User: Which surface does this minibinder cover on its target, an acyltransferase from Bacillales?

Target: MGLSNLLMKLKLIRLKKRGLKIGENCKIYDAHIDYGHCFLIEIGNEVTITNSSILAHDASTKQSLGKTKVGRVVIGDRVFIGWGSTVLPNVKIGKDVIVAAGSIVNKDIPEGVIVAGVPAKIIGKTSDYIEKNKLLMNEVPVFSKPWDQKTENEMKEMYEKLENNIGFDE

Starting binder: SEYDEEYRKFFGETRGYMEEQMKTMEPKDVPRHDKILAGLKEEAALVEVPETKRTLEEMIAALEKKLAEVR

A model of the two together, with the target as the first chain:
Amino acid sequence: MGLSNLLMKLKLIRLKKRGLKIGENCKIYDAHIDYGHCFLIEIGNEVTITNSSILAHDASTKQSLGKTKVGRVVIGDRVFIGWGSTVLPNVKIGKDVIVAAGSIVNKDIPEGVIVAGVPAKIIGKTSDYIEKNKLLMNEVPVFSKPWDQKTENEMKEMYEKLENNIGFDE
Amino acid sequence: SEYDEEYRKFFGETRGYMEEQMKTMEPKDVPRHDKILAGLKEEAALVEVPETKRTLEEMIAALEKKLAEVR
Repeated sequence: MGLSNLLMKLKLIRLKKRGLKIGENCKIYDAHIDYGHCFLIEIGNEVTITNSSILAHDASTKQSLGKTKVGRVVIGDRVFIGWGSTVLPNVKIGKDVIVAAGSIVNKDIPEGVIVAGVPAKIIGKTSDYIEKNKLLMNEVPVFSKPWDQKTENEMKEMYEKLENNIGFDE
Repeated sequence: SEYDEEYRKFFGETRGYMEEQMKTMEPKDVPRHDKILAGLKEEAALVEVPETKRTLEEMIAALEKKLAEVR
């Protein structure tokens, strides 16, 4: 985690030099952003991207038409892009959107919703999801230490406490 | 440029962490560090700023040496 995060931070400097716009307090983990067209990509504040691709070009037409498709990507504030997802060119994602893991986003997404699937579809409101999970935190185990600071005993305790339900961690 | 300063800040912030990682490296850590080494080499090949490229090449060389010692 530590070294891979530093490598991503280093890559972001070069991407920004190429024209990527990215806001403050983002958590970008192993994102795959094409260098050549990242000047078409805007990422807001407090965005989380996990092992996902943000694409501003699509070369699928290159062989037949001699040209690559291109389009802007705009990702609003506080968007969460789940592990293994892809955002395609010409997509605007509104603020406070959650993109579930393994999704392909091929259309604009309005603010405040959760999308999932291939292609991604709206499955609910972010506010409802957060409220449901806030209440759930009162009924399930809640842990505090970061994953990389847990002792063997703490890991065993977590395993035992999570036999039949989810819990919450750092 | 402003990006030159951002690179210097990055290296200033990460030097100690990198040194500690190399100091405490064990054989079980080698596969993870090999992946990072590959990523650093790819990035160094793409960086156009001479000072930054040189600094990355120095980090790469140090990591390569440590990996060879630990294998």

Expert: It covers the target's N-terminal helix, where Leu3, Leu6, Leu7, Leu10 and Ile13 form a hydrophobic stripe bordered by positively charged Lys9, Lys11, Arg14, Lys16 and Lys17. Every structure, gain, loss and tie described here is computed rather than measured.

User: The starting binder is our reference until a variant beats it. What does Phe10Pro do in helix 1?

Expert: Computed binding goes down. The binder's phenylalanine lies against target Leu6, Lys9, Leu10 and Ile13, whereas proline reaches neither leucine. Proline also lacks the backbone NH that a helix needs, so both lost coverage and strain may contribute.

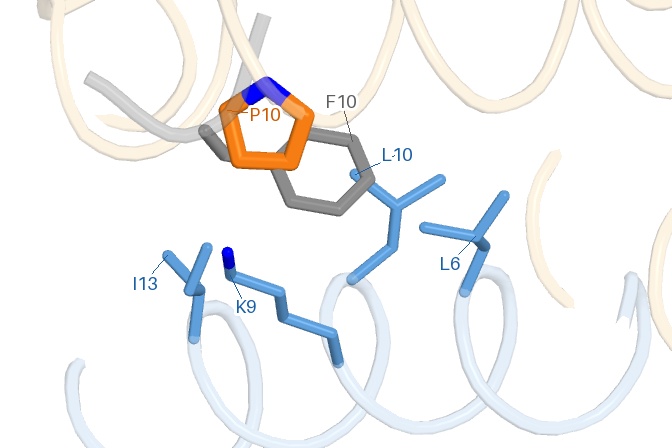
Phe10Pro, with the old side chain gray, the new one orange, and target Leu6, Lys9, Leu10 and Ile13 blue. Here and below, any dashes link polar atoms that lie close in one sampled model; only those that persist from model to model count as bonds in the text.

User: And Leu46Ser, in helix 2?

Expert: Computed binding is about level, so the reference stays. Leucine rests against target Arg14, while serine hydrogen-bonds to it through the backbone, perhaps an even trade.

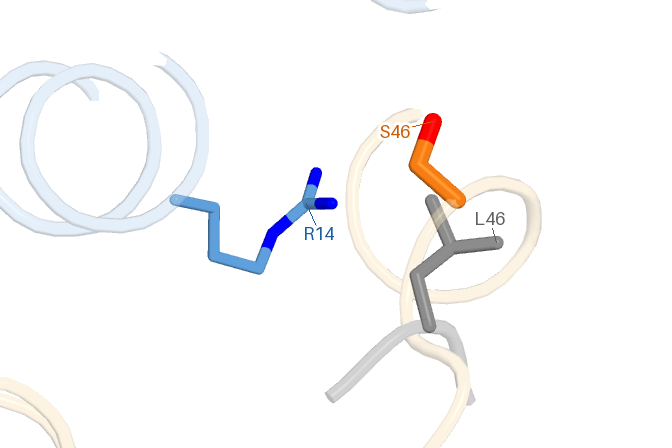
Leu46Ser beside target Arg14.

User: How does Glu43Tyr fare on the same helix?

Expert: It underperforms badly in silico. The glutamate touches target Leu10 and Lys11 and forms a salt bridge with Arg14. With tyrosine, the binder cannot be placed reliably, possibly because a bulky neutral ring suits this charged edge poorly.

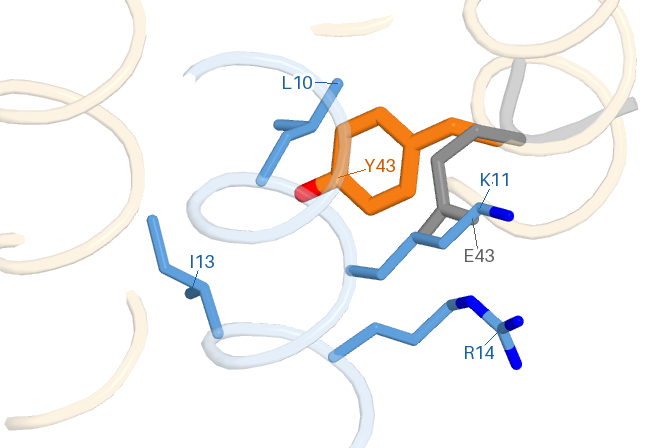
Glu43Tyr laid onto the earlier pose, with target Leu10, Lys11, Ile13 and Arg14.

User: What about Leu56Gly, in helix 3?

Expert: Computed binding goes down sharply. The leucine meets target Leu10, and the glycine variant yields no dependable model of the complex. Glycine removes the side chain and tends to loosen helices, so the binder's fold may suffer too.

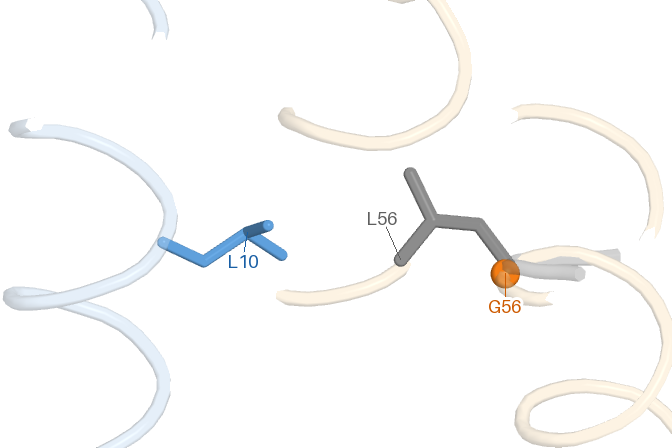
Leu56Gly laid onto the earlier pose, with target Leu10.

User: What happens with His33Trp, in helix 2?

Expert: It outperforms the reference in silico by a wide margin and replaces it. Both rings sit on target Leu3, but the larger, more hydrophobic indole probably covers it better. Elsewhere, binder Asp4 and Tyr7 engage target Lys17, while binder Tyr3 releases target Lys16 and Lys17.

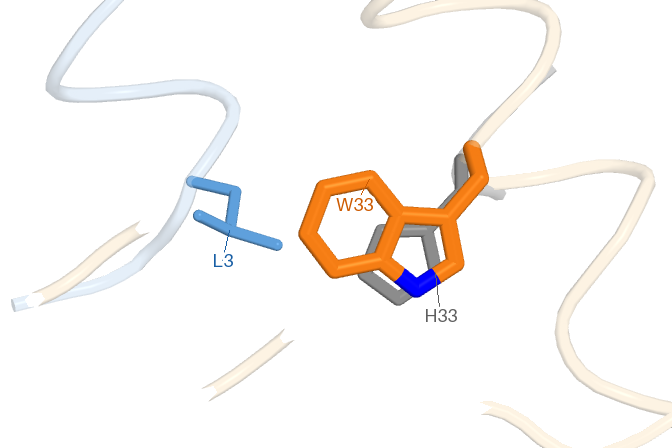
His33Trp beside target Leu3.

User: With Trp33 carried forward, what does Met18Leu do in helix 1?

Expert: Computed binding hardly moves, and methionine stays. It presses on target Leu3, which leucine only grazes, suggesting that close contact from this position is dispensable.

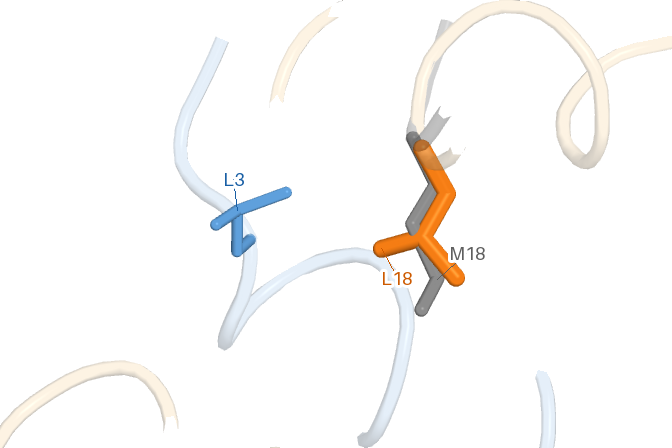
Met18Leu beside target Leu3.

User: And a round with Leu40Gly, in helix 2?

Expert: It roughly ties in silico and is not kept. Glycine gives up most of the contact with target Leu7. New contacts from binder Phe11 and Leu56 to target Leu10 may compensate.

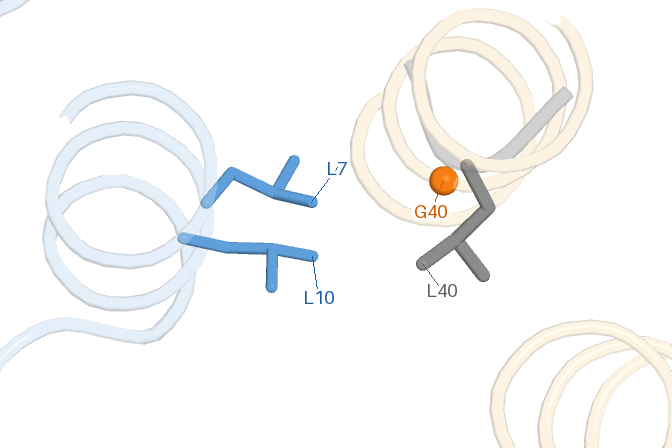
Leu40Gly with target Leu7 and Leu10.

User: How about Asp4Ala, early in helix 1?

Expert: This edit underperforms in silico. Aspartate forms a salt bridge with target Lys17, while alanine makes no lasting contact. Binder Glu48 pairs with that lysine instead, apparently without making up the loss.

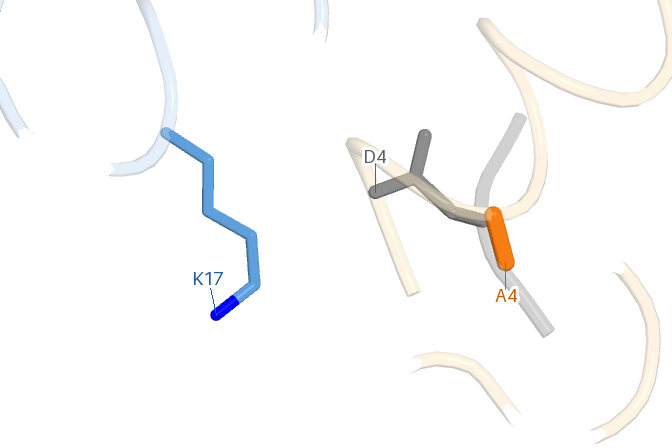
Asp4Ala beside target Lys17.

User: What does Glu43Val do?

Expert: Computed binding goes down. Valine touches target Leu10 and Ile13 but cannot keep the salt bridge to Arg14. The binder shifts, and its Asp4 loses target Lys17. Hydrophobic contact seems a poor substitute for these charge pairs.

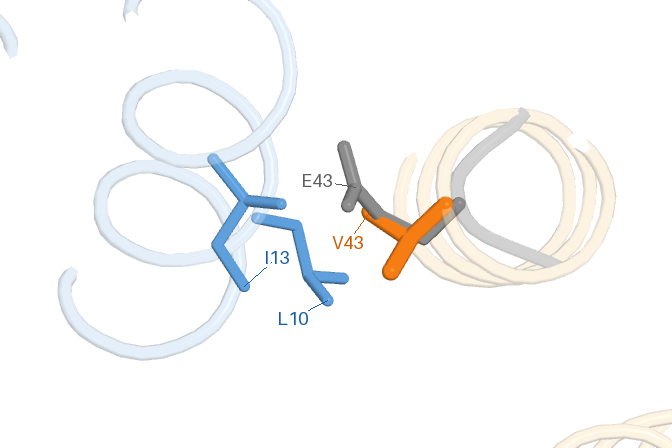
Glu43Val with target Leu10 and Ile13, the old binder laid onto the new pose.

User: And Glu43Tyr, now that the binder has Trp33?

Expert: It again underperforms heavily in silico. The glutamate that pairs with target Arg14 is gone, and no reliable arrangement emerges. Valine and tyrosine both remove the charge, and tyrosine's bulk may explain its larger cost.

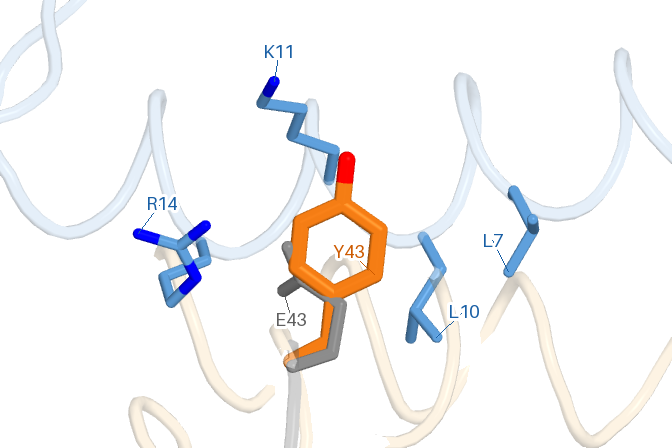
Glu43Tyr laid onto the earlier pose, with target Leu7, Leu10, Lys11 and Arg14.

User: What comes of Arg32Glu, in helix 2?

Expert: Computed binding goes down. Arginine only brushes target Leu3, and glutamate has no stable partner on the target, so the contacts do not explain the drop.

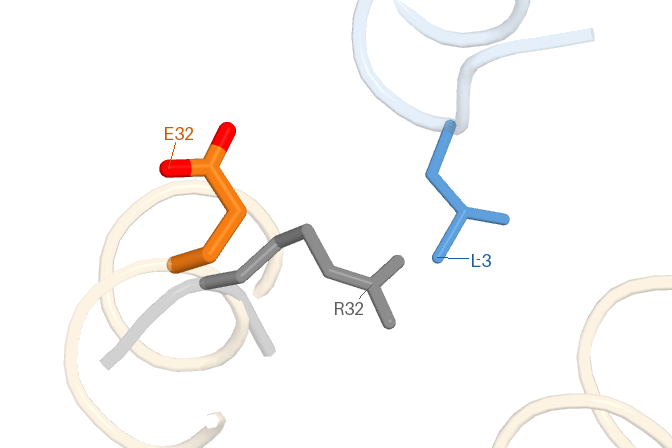
Arg32Glu near target Leu3.

User: How does Tyr7Phe fare in helix 1?

Expert: It underperforms by a large margin in silico. The ring stays on target Leu10 and Ile13 but exchanges Lys17 for Arg14, and binder Tyr17 loses a hydrogen bond to the backbone of target Met1. The hydroxyl may help orient the ring at this polar border, though the size of the loss is hard to explain.

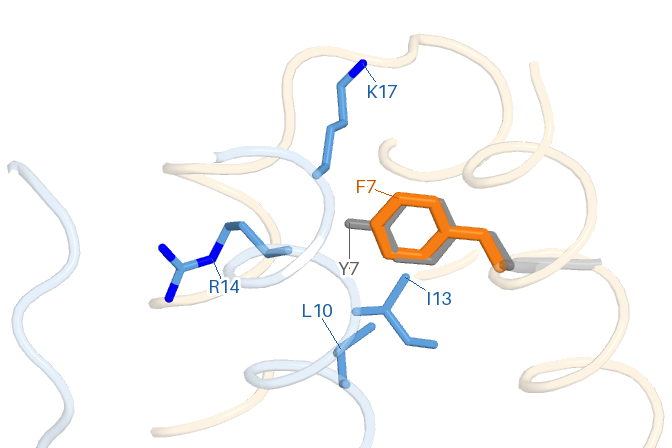
Tyr7Phe with target Leu10, Ile13, Arg14 and Lys17.

User: What about Val47Tyr, in the loop after helix 2?

Expert: Computed binding goes down steeply. Valine skims target Arg14, and tyrosine adds only a faint touch on Leu10. Meanwhile, binder Asp4 and Tyr7 lose target Lys17, so the large ring may disturb the neighboring interface.

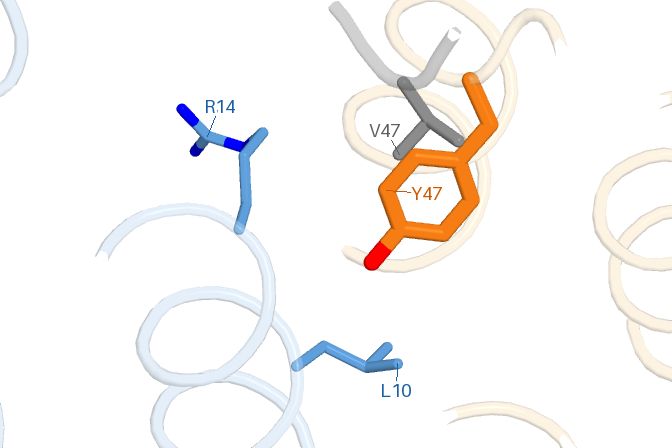
Val47Tyr with target Leu10 and Arg14.

User: And Thr14Val, in helix 1?

Expert: Computed binding is essentially unchanged, so threonine stays. Valine extends the contact from target Leu6 to Leu7 and Leu10, but the salt bridge from binder Glu6 to target Lys16 disappears. Such changes may cancel out.

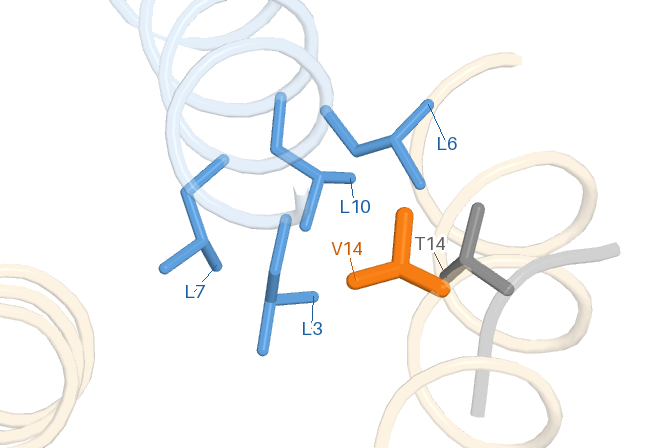
Thr14Val with target Leu3, Leu6, Leu7 and Leu10, the old binder laid onto the new pose.

User: What does Phe11Leu do on that helix?

Expert: Computed binding goes up, making this the new reference. Phenylalanine scarcely reaches target Leu10, whereas leucine settles against it, perhaps because its smaller, branched shape fits better. Binder Tyr3 also gains target Ile13, Lys16 and Lys17, although binder Glu6 loses its salt bridge.

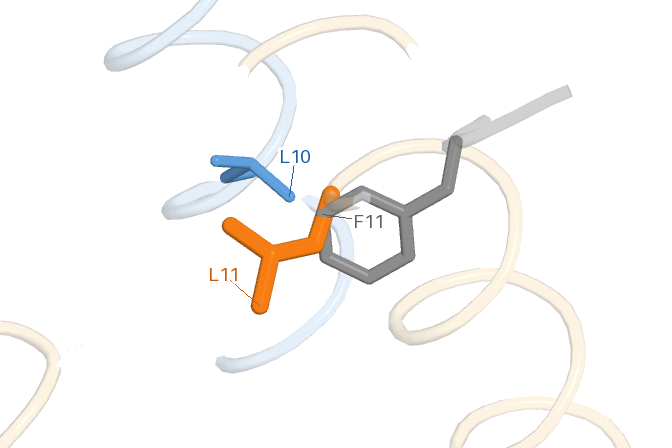
Phe11Leu beside target Leu10.

User: Which design is best overall, and what does this target want?

Expert: The Phe11Leu/His33Trp design leads, with predicted binding far above that of the start.

Final binder: SEYDEEYRKFLGETRGYMEEQMKTMEPKDVPRWDKILAGLKEEAALVEVPETKRTLEEMIAALEKKLAEVR

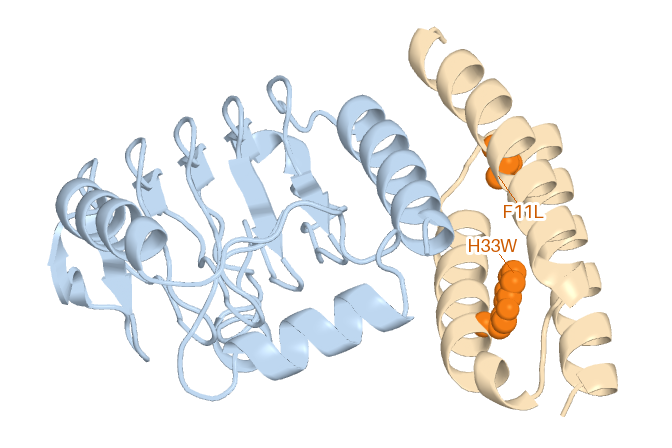
The final complex, with the target pale blue, the binder pale orange and the Phe11Leu/His33Trp side chains as orange spheres.

The predictions favor well-fitted hydrophobic side chains along the target's stripe: binder Trp33 over target Leu3, binder Leu11 against target Leu10, and binder Phe10 and Tyr7 spanning target Leu6 to Ile13. Along the charged border, they favor acids with specific partners: binder Glu43 for target Arg14, and binder Asp4 for target Lys17. Binder positions 14, 18, 40 and 46 each tolerate the replacement tried.

In the binder, the predictions disfavor removing either of those acids, dropping the Tyr7 hydroxyl, or placing proline at 10, glutamate at 32, tyrosine at 47 or glycine at 56.